# Shaping a Minibinder Against a Corynebacterium DUF1990 Protein

A surface that mixes hydrocarbon side chains with arginines poses a double problem: a binder must shield the nonpolar groups from water while leaving the charges solvated or paired. Here a 64-residue minibinder meets such a surface on a DUF1990 domain-containing protein from Corynebacterium.

Target sequence: MHGKAGVHMYSTFNHRRVVGHGEDAYARCVSALLSGRAHRAAGAPLTGPFTVGRVVTIRPLGLRSLSSPCRILVRESGPESTLLVYGTLPGHLEEGEETFRVELTDADEVVVTVSAFSRPAHWLTRLGGPVALAAQRLMARRYATAIGRQ

Starting binder: MSERLKFLLWYLKIMEAFLQMAEELVAAGNEGDEDAEGDVEYDKEAVKLFKKVIKLTKEKIAKQ

Here is the predicted structure of the unmutated complex.
């Protein structure tokens, strides 16, 4: 078999949380996400132009040694749904996308979903596979908290 | 300093930061804090993993 669909080579992760209620809470969560405040509060500053096609830099744990360029792949925002997606650039130790969705549901709930879609990018970094997955889950939860508290 | 030692020290610093983060979530879960989201058992397993990797990393550093 010439490989399963490319999706099978990837690890996926999804963390969903109700973080508030109402249009005002929705607007604050969206502002926190799209301004970079949520990433900064989560301890992973994301700096640069949040514009599709542009490169931004994420600094997980605030550490310059972990700084990584990413490309903004999606930025869509409307009255009840906002989506931000960025992906790592070629040559990174980890290849993947992070997806941030903020929704205002028909039940007037503000729901944050943080998703990750990644695979090992290089054999030398595979020694950290289980550790990398655990770290990714922890960061996703910090992002959701930071978005909700803003 | 060898390149191997530089890597191990860098890796150790990262693992210790993640351990602290996981321990904060375990503490929040034990107090019923909404930040824990009911995943305390997963957080406890992450703590065990980070501690194990930190121990192994420190042992490798000591042998440099």
């Amino acid at each position: 078999m010439h490989g399963k669909a490319g999706v099978h080579m990837y690890s996926t992760f999804n963390h969903r949380r109700v973080v508030g209620h109402g249009e005002d809470a929705y607007a604050r969560c969206v502002s926190a996400l799209l301004s970079g405040r949520a990433h900064r509060a989560a301890g992973a500053p994301l700096t640069g132009p949040f514009t599709v096609g542009r490169v931004v830099t994420i600094r997980p744990l605030g550490l310059r040694s972990l700084s990584s360029p990413c490309r903004i792949l999606v930025r869509e925002s409307g009255p009840e749904s906002t989506l931000l997606v960025y992906g790592t650039l070629p040559g990174h130790l980890e290849e993947g996308e992070e997806t941030f969705r903020v929704e205002l549901t028909d039940a007037d709930e503000v729901v944050v979903t943080v998703s990750a879609f990644s695979r090992p990018a290089h054999w030398l970094t595979r020694l950290g596979g289980p550790v990398a997955l655990a770290a990714q889950r922890l960061m996703a939860r910090r992002y959701a908290t930071a978005i909700g508290r803003q | 300093m060898s390149e191997r030692l530089k890597f191990l020290l860098w890796y150790l610093k990262i693992m210790e930061a993640f351990l602290q983060m996981a321990e904060e979530l375990v503490a929040a879960g034990n107090e019923g804090d909404e930040d824990a989201e009911g995943d305390v058992e997963y957080d406890k397993e992450a703590v065990k993993l980070f501690k194990k990797v930190i121990k192994l990393t420190k042992e490798k550093i000591a042998k440099q």

All structures and effects on binding are computed predictions, not measurements. Each design makes substitutions in the parent sequence, the best binder so far, and is compared with it.

## The connecting loop and the first helix

Ala36Glu replaces a loop alanine whose backbone hydrogen-bonds to target Arg141. Once it is made, the binder is predicted to grip more tightly. Glu36 lies against target Arg17, so charge attraction may help, although contacts also change elsewhere: binder Ile14 reaches target Trp123, and binder Trp10 leaves target Ser65. The substitution is carried forward.

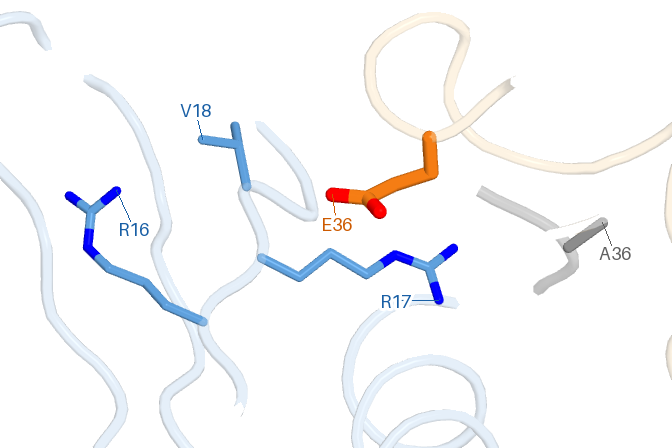
Ala36Glu near target Arg17, with the old binder overlaid on the new pose, the old side chain gray, the new one orange and target residues blue. Here and below, any dashes link polar atoms that lie close in one sampled model; only those that persist from model to model count as bonds in the text.

Ala22Tyr enlarges a first-helix residue resting on target Leu138. This design's modelled grip is looser than before. The tyrosine keeps that contact and hydrogen-bonds to the backbone of target Ala134, but binder Ile14 and Phe18 lose target Trp123. The ring probably disturbs the seating of the helix.

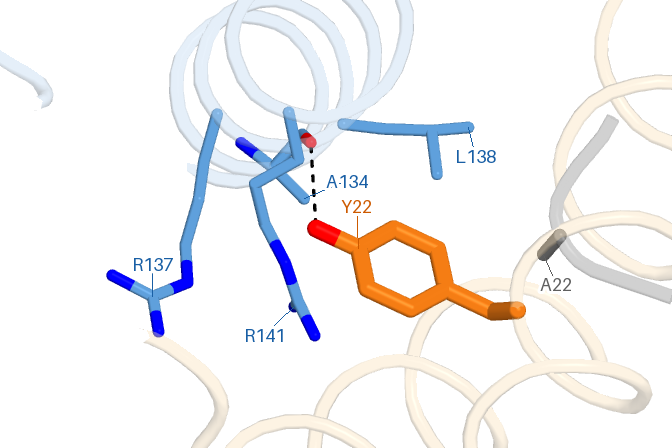
Ala22Tyr beside target Ala134 and Leu138.

Ala17Gly removes a methyl group that touches target Leu61. Applied to the parent sequence, it is predicted to favor binding and is kept. Glycine hardly reaches Leu61, but binder Ile14 now does, and binder Trp10 regains its hydrogen bond to target Ser65. Glycine usually destabilizes helices, but a closer fit may repay that cost.

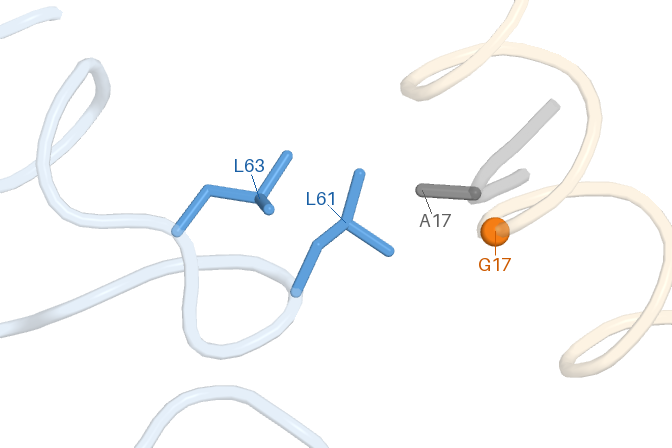
Ala17Gly opposite target Leu61 and Leu63.

## Facing the arginine-rich helix

Leu25Phe replaces a first-helix leucine nestled among target Leu138, Arg141, Arg142 and Thr145. Introducing it greatly decreases predicted affinity. The ring keeps these neighbors except Thr145, suggesting that a flat aromatic group fits the space poorly.

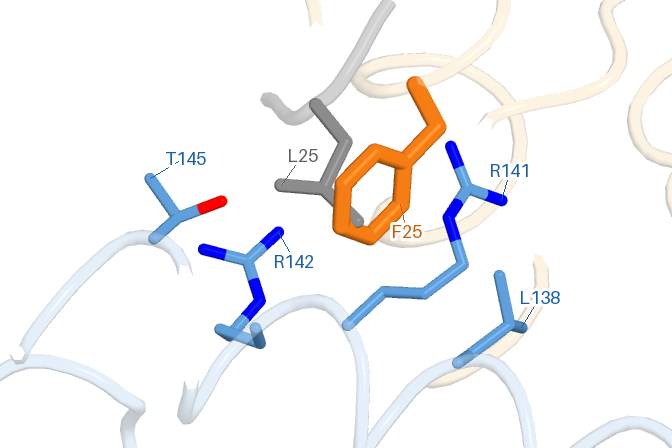
Leu25Phe among target Leu138, Arg141, Arg142 and Thr145.

Glu24Asp shortens the adjacent acid, which forms a salt bridge with target Arg142. With this change, the binder is expected to hold more loosely than the parent sequence. Aspartate only grazes the arginine, so reach apparently matters as well as charge.

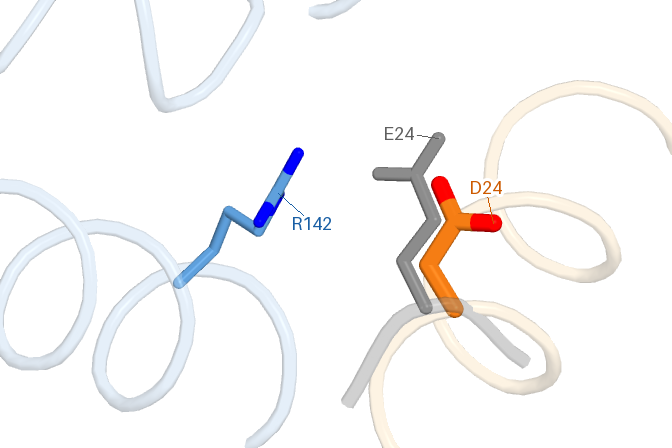
Glu24Asp facing target Arg142.

Leu25Trp+Tyr42Glu changes the leucine beside target Leu138 and Arg142, together with a second-helix tyrosine lying on target Arg137. The computed grip is far looser. Glu42 forms salt bridges with target Arg137 and Arg141, while Trp25 meets target Arg17 and keeps only Arg141 of its old neighbors. Binder Phe18 and Phe50 also lose target Leu138. Lost packing may outweigh the new charge pairs, though neither substitution is tested alone.

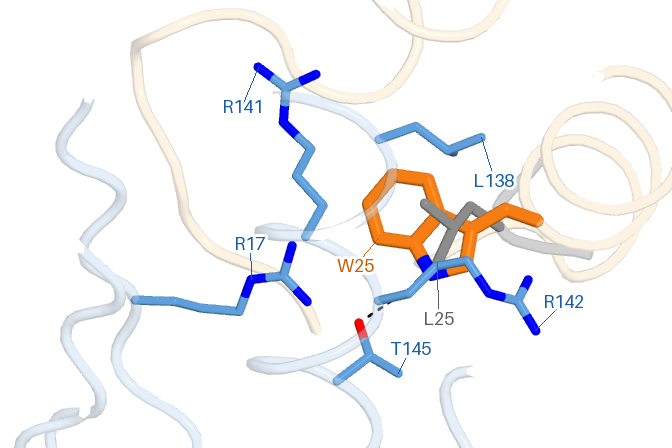
Leu25Trp with target Arg17, Leu138, Arg141 and Arg142.

Met21Val alters a first-helix residue that touches target Gly43, Leu61, Leu138, Met139 and Arg142, with a backbone hydrogen bond to the last. In the prediction, it strongly disfavors binding. Valine reaches only Leu138 and Arg142, and seems too short to span the pocket.

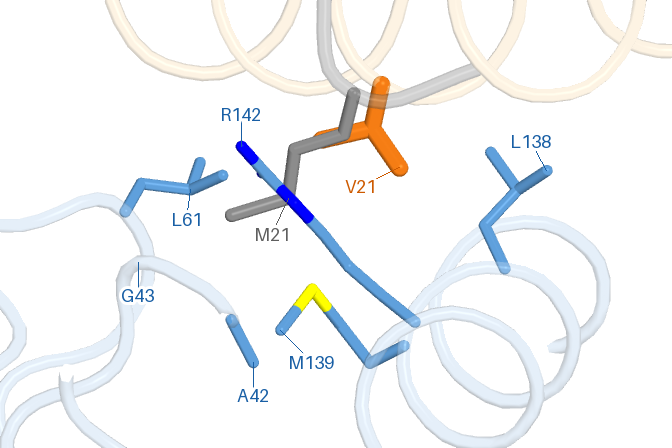
Met21Val amid target Gly43, Leu61, Leu138, Met139 and Arg142.

## The nonpolar face

Gly17Leu adds a side chain where the binder only brushes target Leu61. Introducing it lowers predicted affinity. Leucine contacts target Leu61 and Leu63, but binder Met21 loses target Gly43 and binder Trp10 loses target Trp123. Since glycine also outperforms alanine, bulk here probably props the surfaces apart.

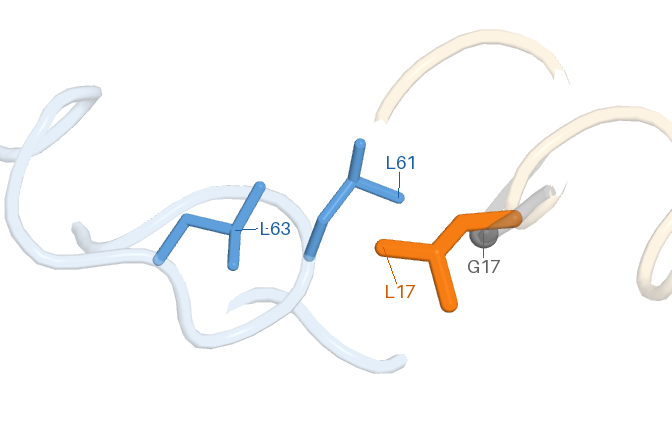
Gly17Leu beside target Leu61 and Leu63.

Met21Ile puts a similarly sized residue in place of the methionine that stretches to target Gly43, Leu61 and Met139. The resulting binder is predicted to grip far more loosely. Isoleucine touches only target Arg142. Like valine, it branches near the backbone, suggesting that the pocket needs a slender, flexible chain.

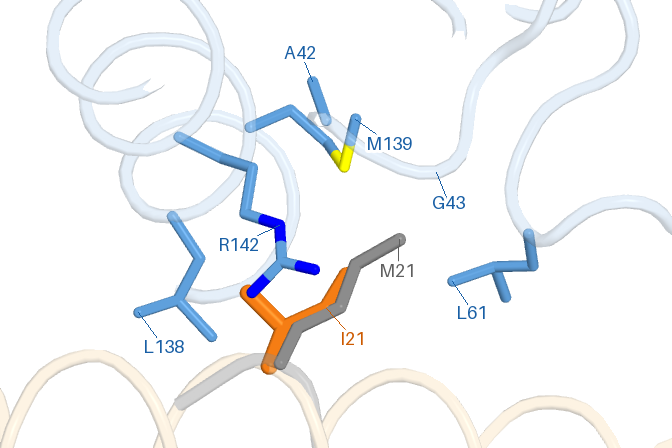
Met21Ile amid target Gly43, Leu61, Met139 and Arg142.

Val53Arg changes a second-helix residue at the fringe of target Val131. The modelled grip is about the same as before, and the parent sequence stands. Arginine now lies against Val131, but contacts lost elsewhere may offset the gain.

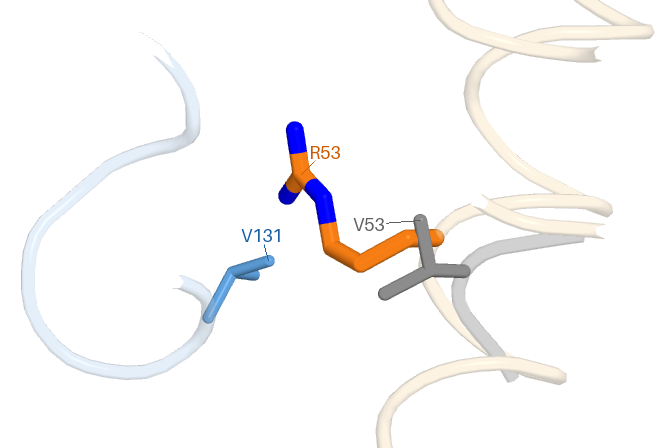
Val53Arg near target Val131.

Phe18Leu removes a first-helix ring lodged against target Leu61, Ala135 and Leu138. It is computed to be roughly neutral for binding and is not adopted. Leucine meets the same residues, so nonpolar filling seems to matter more than aromaticity.

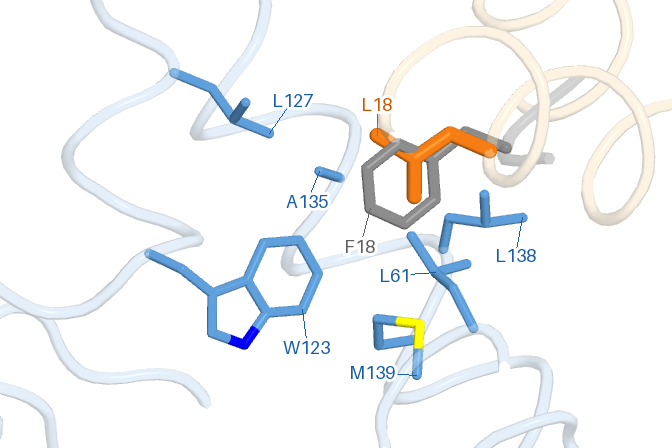
Phe18Leu among target Leu61, Ala135 and Leu138.

Tyr11Trp+Ile14Met alters the early first helix. Tyr11 rests on target Leu127 and hydrogen-bonds to its backbone, while Ile14 touches target Leu61, Leu66 and Trp123. The pair sharply reduces predicted affinity. Trp11 instead meets target Trp123, Leu124 and Val131, and Met14 retains only Leu66. The missing hydrogen bond, the thinner packing at position 14, or both could be responsible.

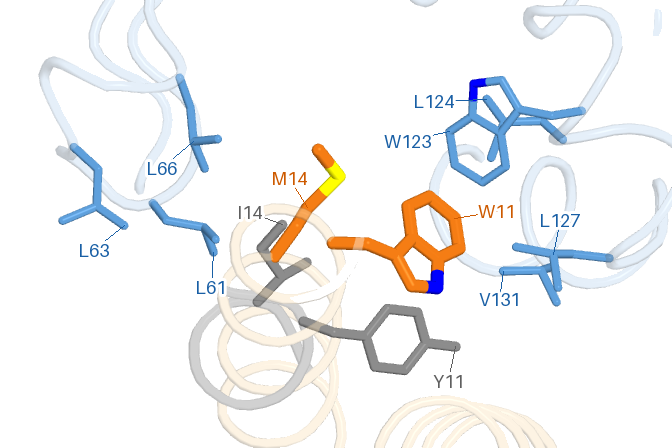
Tyr11Trp+Ile14Met with target Leu61, Leu66, Trp123 and Leu127.

## The charged rim and its nonpolar neighbors

Glu36Trp replaces the loop glutamate, which has no persistent target contact in this parent sequence. The binder is expected to hold about as tightly as before, so glutamate stays. Tryptophan lies against target His15 and Arg141, suggesting that a negative charge is not essential here.

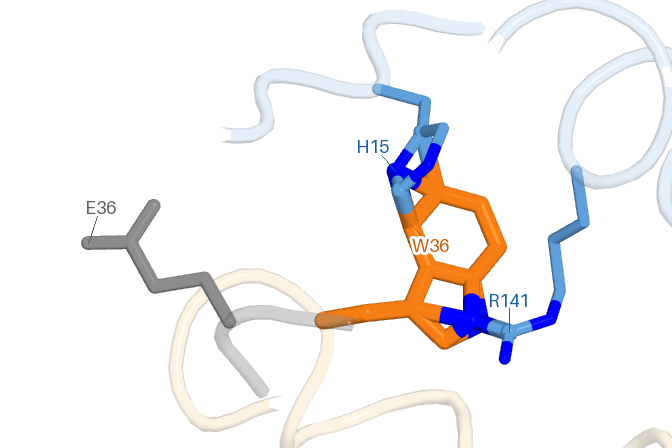
Glu36Trp near target His15 and Arg141, with the old binder overlaid on the new pose.

Ala28Glu+Tyr42Glu replaces a first-helix alanine lacking a stable target partner and the tyrosine on target Arg137. The predicted grip is tighter, and both substitutions are carried forward. Salt bridges link Glu28 to target Arg149, Glu42 to target Arg137 and Arg141, and binder Asp39 to target Arg17 in place of Arg141. Charge complementarity is the likely reason, although the credit belongs to the pair.

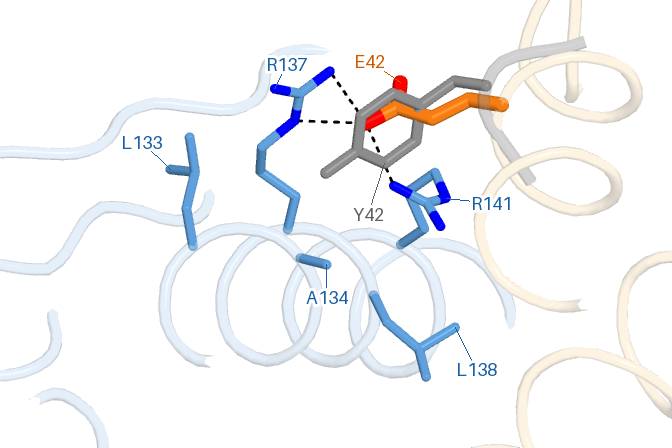
Tyr42Glu beside target Arg137 and Arg141.

Leu25Phe returns in the new parent sequence, where the leucine touches target Arg141, Arg142 and Thr145. It is predicted to strongly disfavor binding. The ring trades Thr145 for target Leu138, while binder Met21 loses target Gly43, Leu61 and its hydrogen bond to Arg142. The added bulk may unseat this methionine, one helical turn away.

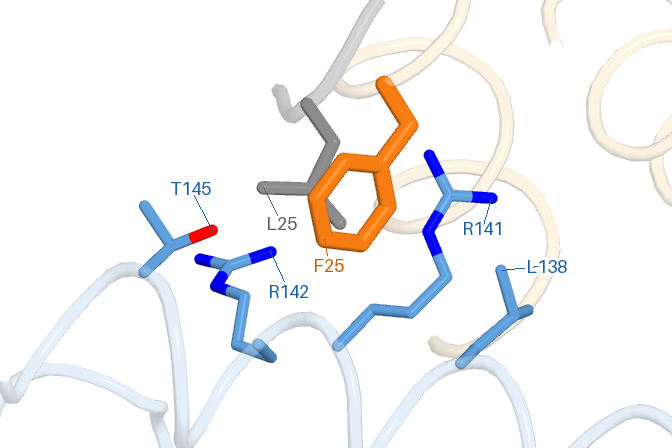
Leu25Phe with target Leu138, Arg141, Arg142 and Thr145.

Ile14Thr+Leu25Phe combines that substitution with a smaller, polar replacement for the isoleucine touching target Leu61, Leu66 and Leu127. Introducing both greatly decreases computed affinity. The binder shifts, Thr14 scarcely reaches Leu61, Phe25 again misses target Thr145, and binder Tyr11 loses its hydrogen bond. Because Leu25Phe is costly alone, the threonine's share is unclear.

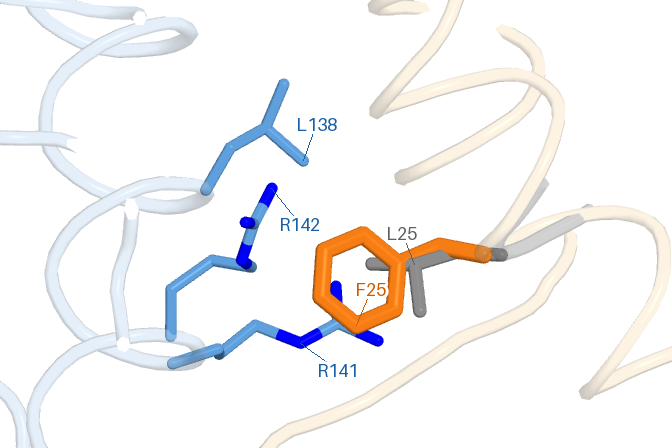
Leu25Phe near target Leu138, Arg141 and Arg142, with the old binder overlaid on the new pose.

Phe18Trp enlarges a ring now surrounded by target Leu61, Trp123, Ala135, Leu138 and Met139. Once it is made, the binder is predicted to grip far more loosely. No reliable bound arrangement emerges, so contacts cannot explain the result. Given that leucine is tolerated, tryptophan may simply be too large.

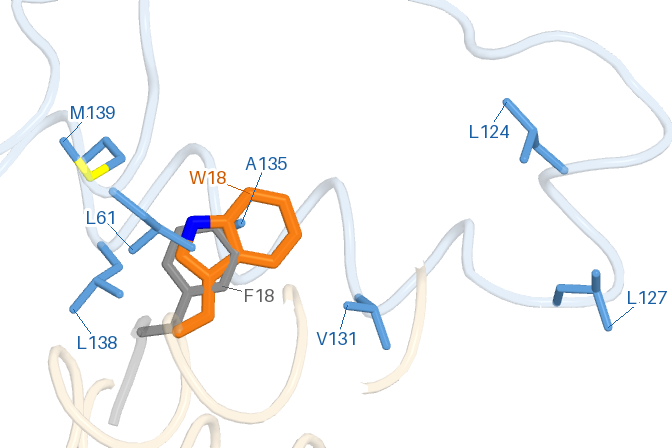
Phe18Trp with target Leu61, Ala135, Leu138 and Met139.

Glu28Trp removes the acid paired with target Arg149. The modelled grip is essentially unchanged, and glutamate is retained. Tryptophan lies along target Thr145 and Arg149, and this packing may compensate for the lost salt bridge.

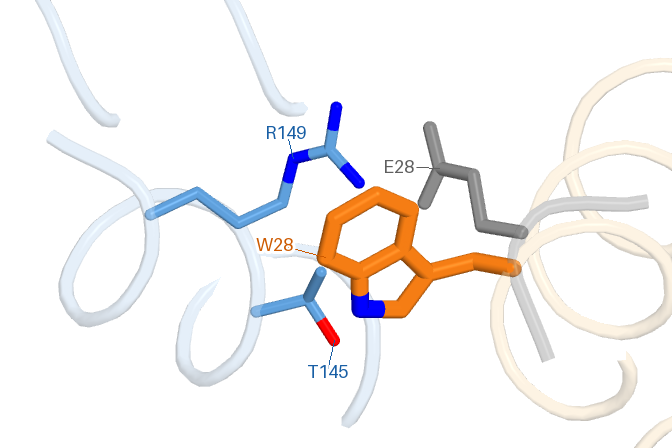
Glu28Trp beside target Thr145 and Arg149.

## The interface as a whole

The best design carries Ala17Gly+Ala28Glu+Ala36Glu+Tyr42Glu. It is predicted to bind far better than the starting binder, with a confidently modelled interface.

Final binder: MSERLKFLLWYLKIMEGFLQMAEELVAEGNEGDEDEEGDVEEDKEAVKLFKKVIKLTKEKIAKQ

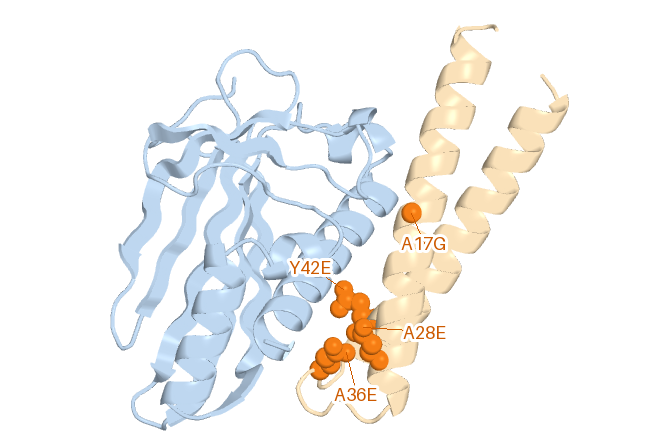
The final complex, with the target pale blue, the binder pale orange and side chains that differ from the start as orange spheres.

The predictions favor a closely fitted nonpolar face on the binder's first helix: flexible methionine at 21, leucine at 25, phenylalanine or leucine at 18, and glycine at 17 to leave room opposite target Leu61. Binder Trp10, Tyr11 and Ile14 extend this face, with the aromatic pair hydrogen-bonding to target Ser65 and the backbone of target Leu127.

Around it, the predictions favor acids that reach the target's arginines, namely glutamate at binder position 24 and the glutamates added together at 28 and 42, alongside Asp39 and Asp43. Binder positions 28 and 36 also accept tryptophan, and 53 accepts arginine. They disfavor aromatic residues at 22 and 25, tryptophan at 18, bulk at 17, branching near the backbone at 21 and a shorter acid at 24. A new contact is seldom predicted to pay if it displaces the packing already in place.